# Editing a nanobody against an anti-anti-sigma factor

The target was an anti-anti-sigma factor from *Amycolatopsis xylanica*: MDFTMTKTEQAGIEVLTVIGDIDALSVTEFAEIVSAAVESTCDRPVKAFVLDMNSVSFCSVGGLDVLLTAQRKARSAGVHMAVTAGTPVMDRVLTLADPARTVAAYSDREHAVRQCALTTSMV

The starting binder was this nanobody, numbered sequentially along its chain: QVQLVESGGGLVQAGGSLRLSCAASGFTTRDYYVHWYRQAPGKEREWVAAIYIGSGFTHYADSVKGRFTISRDNAKNTVYLQMNSLKPEDTAVYYCNVLPDDESREYYEYWGQGTQVTVSS

The predicted pose of the binder on its target:
């Protein structure tokens, strides 16, 4: 078992914290969890969540594809997915796989939560 | 040994088309991320398009969206970049870049030698 996930709430924004490795053994479970988060957030009044990956020690290239795929799904569903990627590991892999900066990535949870709150403000 | 061979570059008039190829060999993993980058003289390298072999999902820079199409032929282990409606601004050396989906913690990427595309007015 290569990662754990806990769900918390901060300033009205749901935060999913991922701890450990996303590798060939765990990437399918990771994909299911992220996809479910997009779907459940779509049904909530606040259309944003944080995927906190600052405790991820390894993320395979397949795990990065999960993030890019989830970002596309979130955008088409009107959901803002913010990812924390403030570690050298996550920063490097996002730089390599997401050169267009399509994933909304932030260095820390506080910044990601603030941006989710700003993005979901009512017009 | 991992090898990437780009081909298909050349000289073309504005409005024309070219198809670039990136033939990959020596990879042991089935899945990998393929990017096309380009670099014009005196400019920074610019990302153009990407495909992840595992999912088949594609991504494009805004400057080429609608004009360029990235695709794959898994039987030939080759990725293509179809470039339509070419503009003089597309003139550059185009590079294939491969990031294997392996369990390596080093994220080693592989680069081709580049192929020149020149679009005349």
């Amino acid at each position: 078992m290569d990662f754990t996930m806990t769900k918390t709430e901060q300033a009205g924004i749901e935060v999913l914290t991922v701890i450990g490795d996303i590798d060939a053994l765990s990437v399918t479970e990771f994909a299911e969890i992220v996809s479910a988060a997009v779907e459940s957030t779509c049904d909530r009044p606040v259309k944003a969540f944080v995927l906190d990956m600052n405790s991820v020690s390894f993320c395979s290239v397949g795990g990065l594809d999960v993030l890019l795929t989830a970002q596309r799904k979130a955008r088409s569903a009107g959901v803002h997915m913010a990812v924390t990627a403030g570690t050298p590991v996550m920063d490097r892999v996002l730089t390599l796989a997401d050169p267009a900066r399509t994933v909304a990535a932030y260095s820390d949870r506080e910044h990601a939560v603030r941006q989710c709150a700003l993005t979901t403000s009512m017009v | 040994q991992v090898q990437l061979v780009e081909s298909g570059g050349g000289l073309v008039q504005a409005g024309g088309s070219l198809r670039l190829s990136c033939a990959a060999s020596g990879f042991t993993t089935r899945d990998y991320y393929v990017h096309w980058y380009r670099q014009a003289p005196g400019k920074e390298r610019e990302w153009v398009a990407a495909i992840y072999i595992g999912s088949g999902f594609t991504h494009y820079a805004d400057s080429v969206k609608g004009r360029f199409t990235i695709s794959r032929d898994n039987a030939k282990n080759t990725v293509y970049l179809q470039m339509n409606s070419l503009k003089p601004e597309d003139t550059a050396v185009y590079y294939c870049n491969v990031l294997p989906d392996d369990e390596s913690r080093e994220y080693y990427e592989y680069w081709g030698q580049g192929t020149q595309v020149t679009v005349s007015s």

All the structures and outcomes that follow are computed predictions, plausible but never checked by measurement.

## Step 1: Tyr52Lys

Following Tyr52Lys, in the binder's CDR2, the complex showed greatly impaired predicted binding, so the starting design remained our baseline. The tyrosine had rested against the target's Val61, Gly62 and Asp65. You might expect lysine to pair with that aspartate, but the variant could not be placed reliably. Perhaps a long, charged chain was a poor neighbour for the valine.

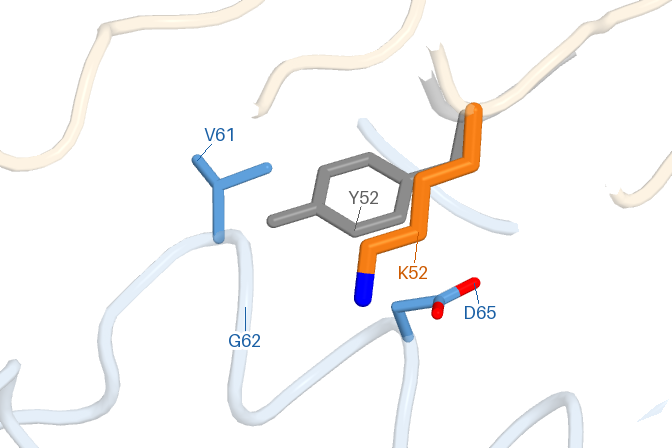
Here is Tyr52Lys on the baseline's pose, with the old side chain gray, the new one orange, and the target's Val61, Gly62 and Asp65 blue. Dashes in these pictures mark polar contacts in a single prediction; the discussion ignores those that don't recur across predictions.

## Step 2: Tyr107Gly

What Tyr107Gly did to modelled binding was weaken it severely, and it was dropped. This CDR3 tyrosine had touched the target's Phe58, Arg92, Val93 and Leu96 and hydrogen-bonded to the Cys59 backbone. With glycine, no dependable arrangement emerged, presumably because a largely hydrophobic patch lost its cover and the loop grew floppier.

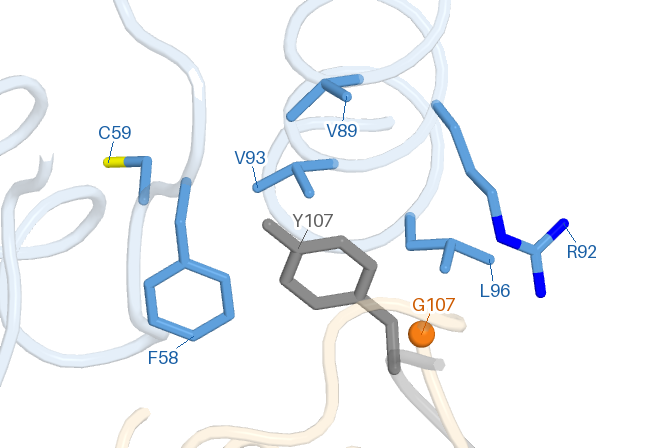
Tyr107Gly appears with the target's Phe58, Cys59, Val89, Arg92, Val93 and Leu96.

## Step 3: Phe57Met

The complex bearing Phe57Met was predicted to be about as tight as the baseline, which stayed. Methionine lay against the target's Thr69 and Arg72 just as phenylalanine had, suggesting that this CDR2 position did not need a ring.

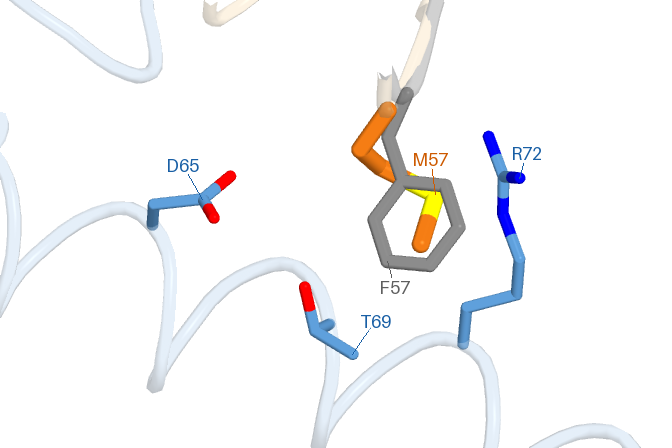
We see Phe57Met beside the target's Asp65, Thr69 and Arg72.

## Step 4: Tyr107Met

When Tyr107Met was assessed, the binder was predicted to perform like the baseline, and the edit was not kept. Methionine retained the target's Val93 and Leu96, gave up Phe58 and Cys59, and reached Val61, while its backbone hydrogen-bonded to Arg92. Compare that with glycine, and hydrophobic bulk looks like the real requirement.

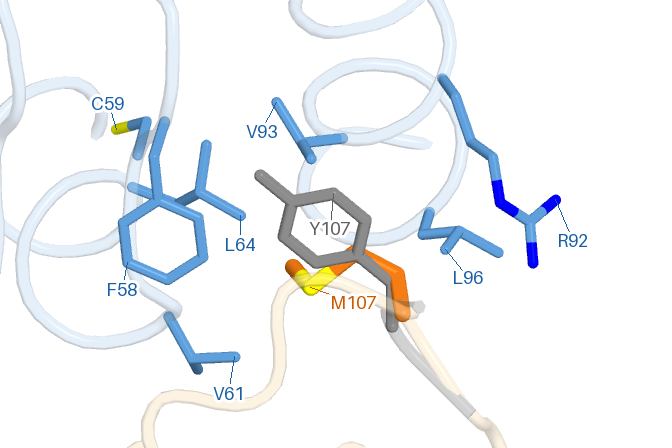
Tyr107Met is drawn among target residues including Phe58, Val61, Arg92, Val93 and Leu96.

## Step 5: Glu103Tyr

The computed interface for Glu103Tyr was roughly as good as the baseline's and did not replace it. The CDR3 glutamate had sat against the target's Asp23, two negative charges together. Tyrosine touched the target's Ala24 instead, and the binder's Phe57 gained the target's Leu68. Relieving the apparent repulsion brought no clear benefit.

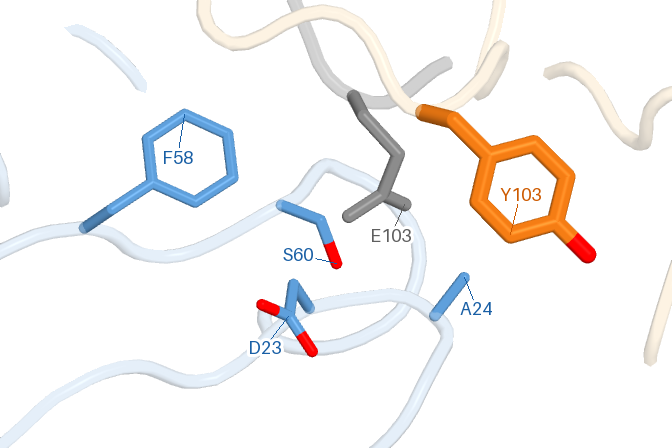
Here is Glu103Tyr with the target's Asp23, Ala24, Phe58 and Ser60.

## Step 6: Asp101Leu

Had Asp101Leu gone ahead, it would only have matched the baseline's predicted binding. The CDR3 aspartate had hydrogen-bonded to the target's backbone at Val61 and Gly62, whereas leucine leaned on Phe58 and Ser60. Some neighbouring contacts disappeared, but the binder's Asp31 took over those backbone bonds, which may have compensated.

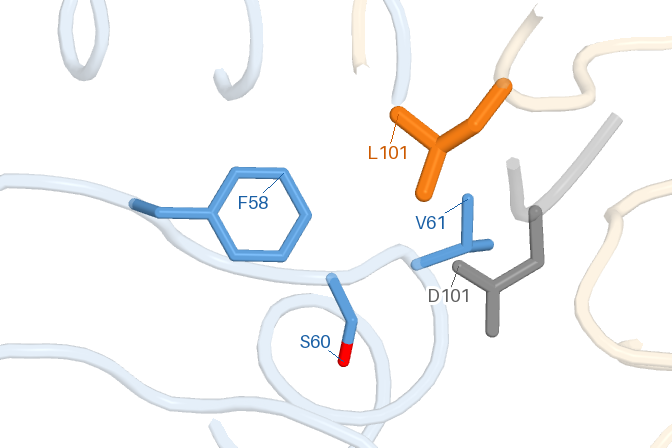
Asp101Leu appears by the target's Phe58, Ser60 and Val61, with the old binder laid onto the new pose.

## Step 7: Thr58Ser

Following Thr58Ser, predicted binding was essentially unchanged, and the baseline stood. This CDR2 residue hydrogen-bonded to the target's Arg72 through its own backbone, something serine did too.

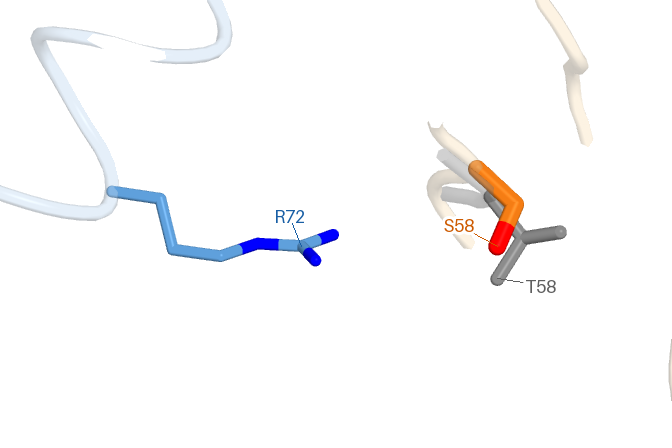
We see Thr58Ser next to the target's Arg72.

## Step 8: His35Leu

What His35Leu did to expected binding was weaken it drastically, so histidine stayed. From CDR1, it had hydrogen-bonded to the backbone of the target's Leu96 and nestled against Ala97 and Pro99. The leucine variant had no trustworthy placement. Leucine can fill space, but its side chain cannot hydrogen-bond, so that polar link was probably an anchor.

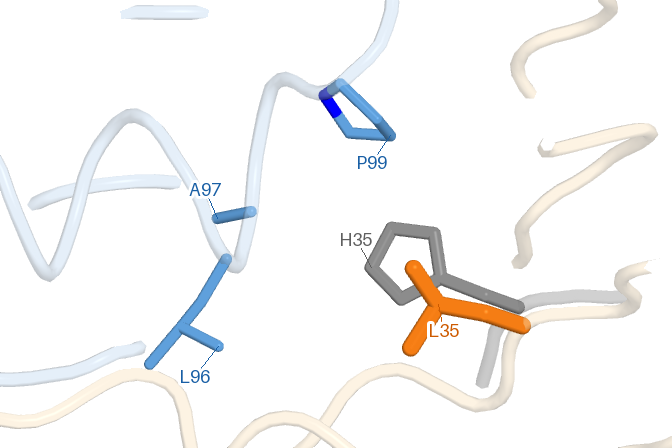
His35Leu is laid onto the baseline's pose beside the target's Leu96, Ala97 and Pro99.

## Step 9: Arg105Asn

The complex bearing Arg105Asn was modelled as looser than the baseline and was set aside. The CDR3 arginine had formed a salt bridge with the target's Asp21 and a hydrogen bond to the Ser57 backbone. Asparagine, shorter and neutral, lost both, although it kept the target's Phe58 and added Val89. Nearby contacts shifted too, but the missing charge pair seems the likeliest cause.

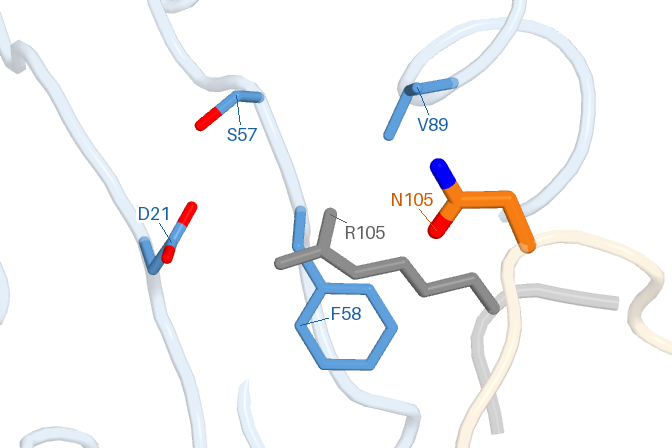
Here is Arg105Asn with the target's Asp21, Ser57, Phe58 and Val89.

## Step 10: Leu99Gly

On assessment, Leu99Gly performed like the baseline in predicted binding and was not adopted. The CDR3 leucine had pressed against the target's Val61 and Leu96, while glycine hardly reached the surface. Other binder residues may have covered the loss: Pro100 met the target's Leu96, and Asp31 replaced Asp101 in contacts with the target's Val61 and Gly62.

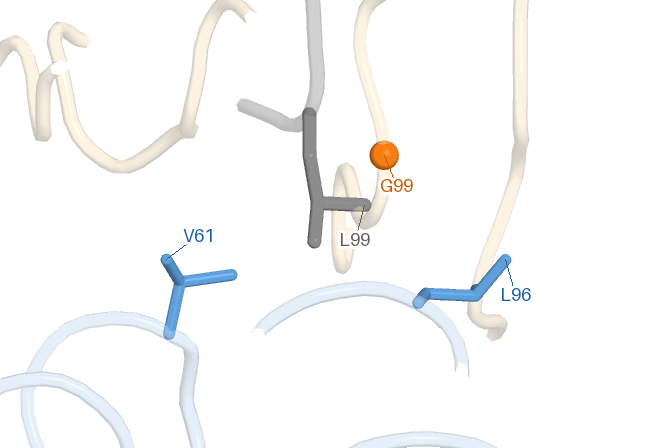
Leu99Gly appears beside the target's Val61 and Leu96.

## Step 11: Glu106Trp

The predicted interface for Glu106Trp was worse than the baseline's, so glutamate remained. Either residue at this CDR3 position merely grazed the target's Arg92, and the binder's Leu99 even gained the target's Ala97. The contacts don't explain this result.

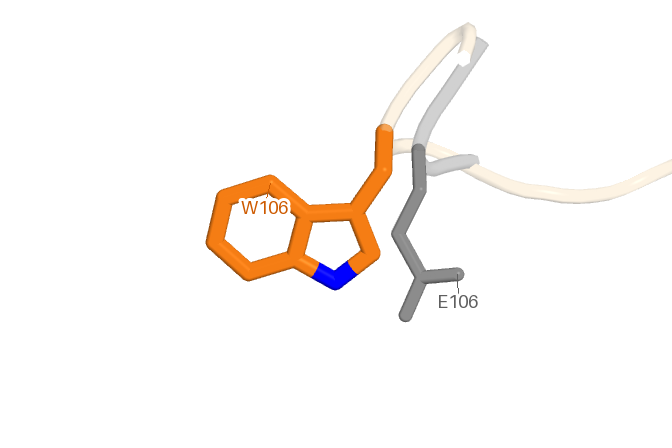
Glu106Trp is shown with no target residue near enough to draw.

## Step 12: Tyr52Trp

Had Tyr52Trp been adopted, it would have been expected to bind much like the baseline. Tryptophan covered the same target residues, Val61, Gly62 and Asp65. It added a hydrogen bond to that aspartate while the binder's Ser55 lost its own, plausibly an even trade.

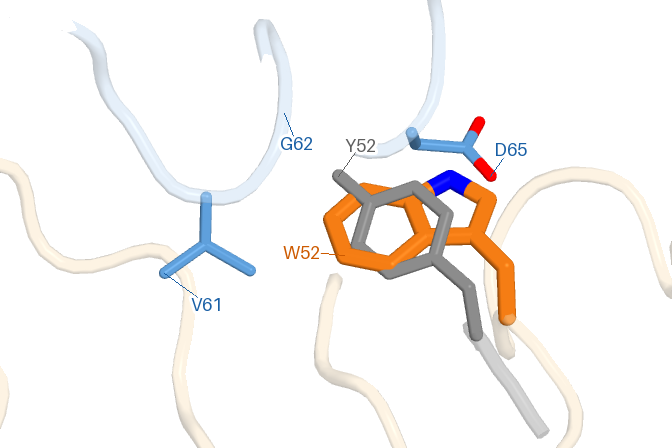
We see Tyr52Trp with the target's Val61, Gly62 and Asp65.

## Step 13: Pro100Val

Following Pro100Val, the complex showed improved predicted binding, and this became the baseline. Both proline and valine only brushed the target's Val61, but their CDR3 neighbours rearranged. The binder's Leu99 gained the target's Ala97, and its Asp101 gained the target's Phe58 and Ser60. Meanwhile, hydrogen bonds to the target's Gly62 and Ser57 were lost, along with packing on Arg92. Removing proline's constraint may have let the loop settle, though the contacts give no clear answer.

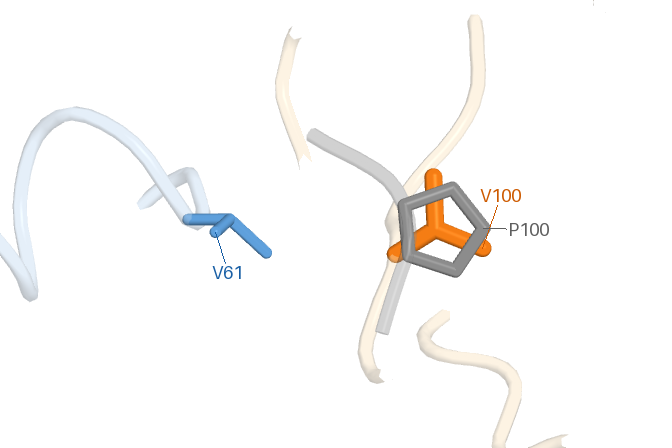
Here is Pro100Val near the target's Val61.

## Step 14: Tyr33Phe

What Tyr33Phe did to computed binding was strengthen it, and it joined Pro100Val in the baseline. Removing the hydroxyl cost a hydrogen bond to the target's Asp65. Yet the CDR1 ring still touched the target's Val61, Asp65 and Leu68, and now reached Leu64 and Ala97. This mostly nonpolar surface apparently preferred a plain hydrophobic ring.

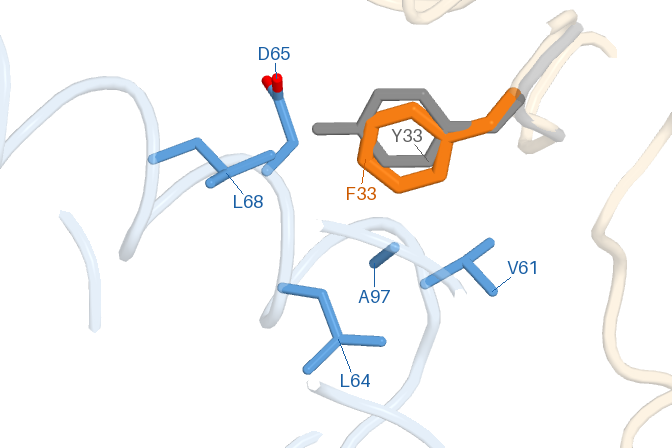
Tyr33Phe is drawn among the target's Val61, Leu64, Asp65, Leu68 and Ala97.

## Step 15: Tyr52Val

The complex bearing Tyr52Val was predicted to differ little from this baseline, which held. Valine kept contact with the target's Asp65 but fell short of Val61 and Gly62. So the large ring seemed dispensable, and lysine's trouble probably came from its own charge or shape.

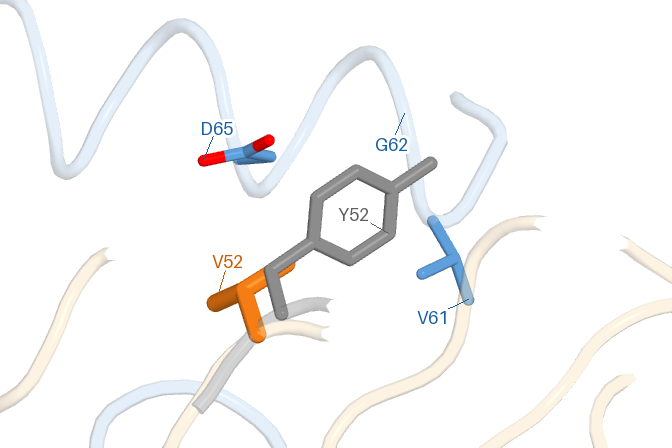
Tyr52Val appears with the target's Val61, Gly62 and Asp65.

## Step 16: Thr58Ser

Assessed again on the updated binder, Thr58Ser was predicted to perform like the baseline and was left out. Its backbone bond to the target's Arg72 persisted, so threonine's methyl group appeared to matter little.

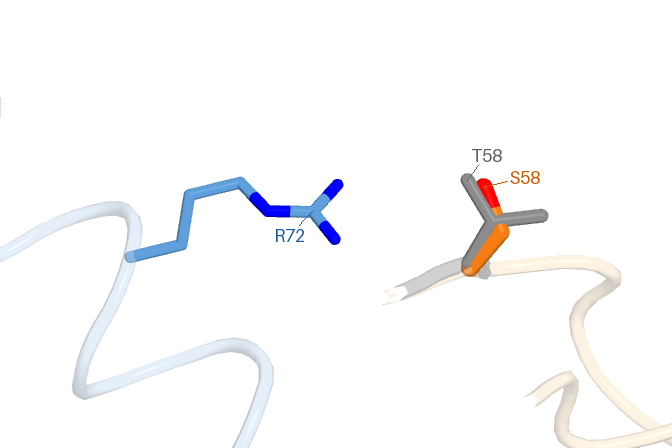
Here is Thr58Ser beside the target's Arg72.

## Step 17: Leu99Arg

The modelled interface for Leu99Arg was poorer than the baseline's, and the edit was discarded. Leucine had contacted the target's Val61, Leu96 and Ala97. Arginine kept only Leu96, adding a hydrogen bond to its backbone. Remember that glycine was tolerated earlier, so the cost probably came from putting a bulky charge among hydrophobic residues.

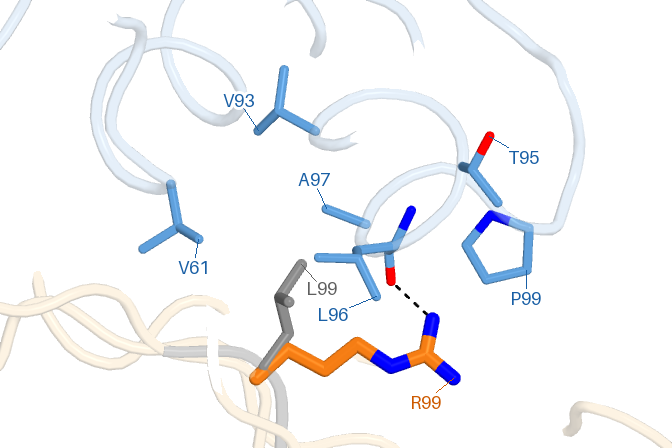
We see Leu99Arg among target residues including Val61, Val93, Leu96 and Ala97.

## Step 18: Tyr52His

With Tyr52His in place, the baseline was outperformed in predicted binding, and the edit was kept. Histidine touched only the target's Asp65, while the binder's Asp31 met the target's Val61 and hydrogen-bonded to the Gly62 backbone. Some hydrophobic contacts elsewhere were lost. The compact polar ring may have favored this arrangement; smaller size alone cannot explain it, since valine brought no gain.

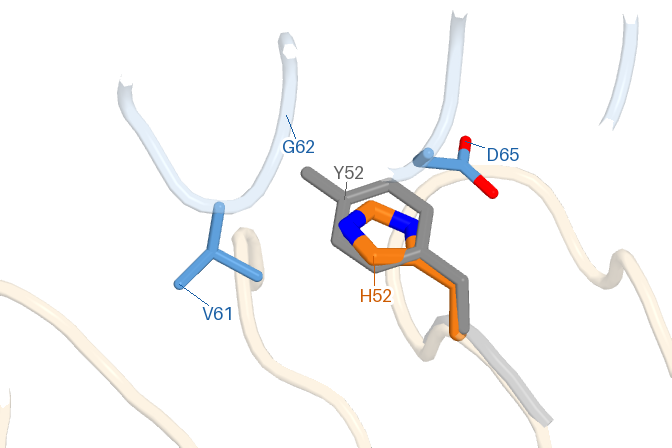
Tyr52His is drawn with the target's Val61, Gly62 and Asp65.

## Tyr33Phe/Tyr52His/Pro100Val

The best design overall carried Tyr33Phe/Tyr52His/Pro100Val. Its interface was modelled with confidence, and its predicted binding was far better than at the start.

This was its sequence: QVQLVESGGGLVQAGGSLRLSCAASGFTTRDYFVHWYRQAPGKEREWVAAIHIGSGFTHYADSVKGRFTISRDNAKNTVYLQMNSLKPEDTAVYYCNVLVDDESREYYEYWGQGTQVTVSS

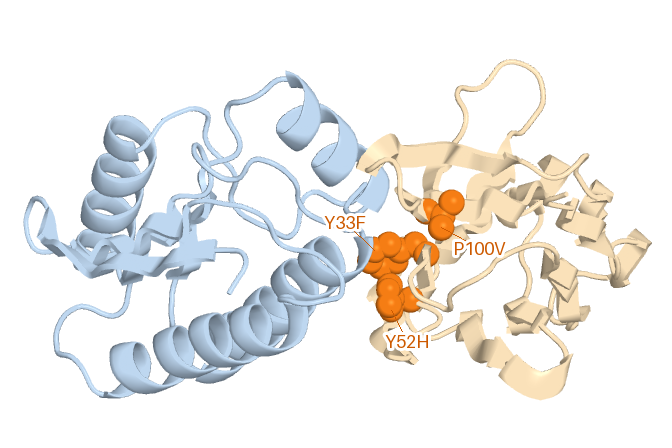
The whole complex shows the target in pale blue, the binder in pale orange, and Tyr33Phe/Tyr52His/Pro100Val as orange spheres.

So what did this target want from a binder? The predictions favored hydrophobic cover for its Val61, Leu68, Val93, Leu96 and Ala97, notably from the binder's Phe33 and a sizeable side chain at 107. They also favored specific polar partners: the binder's His35 for the target's Leu96 backbone, and its Arg105 for the target's acidic Asp21 and Asp23. A binder aspartate, at 31 or 101, repeatedly met the target's backbone at Val61 and Gly62.

Elsewhere on the binder, histidine did best at 52, and valine beat proline at 100, apparently indirectly. Positions 57, 58 and 103 tolerated the replacements tried. The predictions argued against long, positively charged side chains at 52 or 99, glycine at 107, tryptophan at 106, and giving up the polar interactions of His35 or Arg105.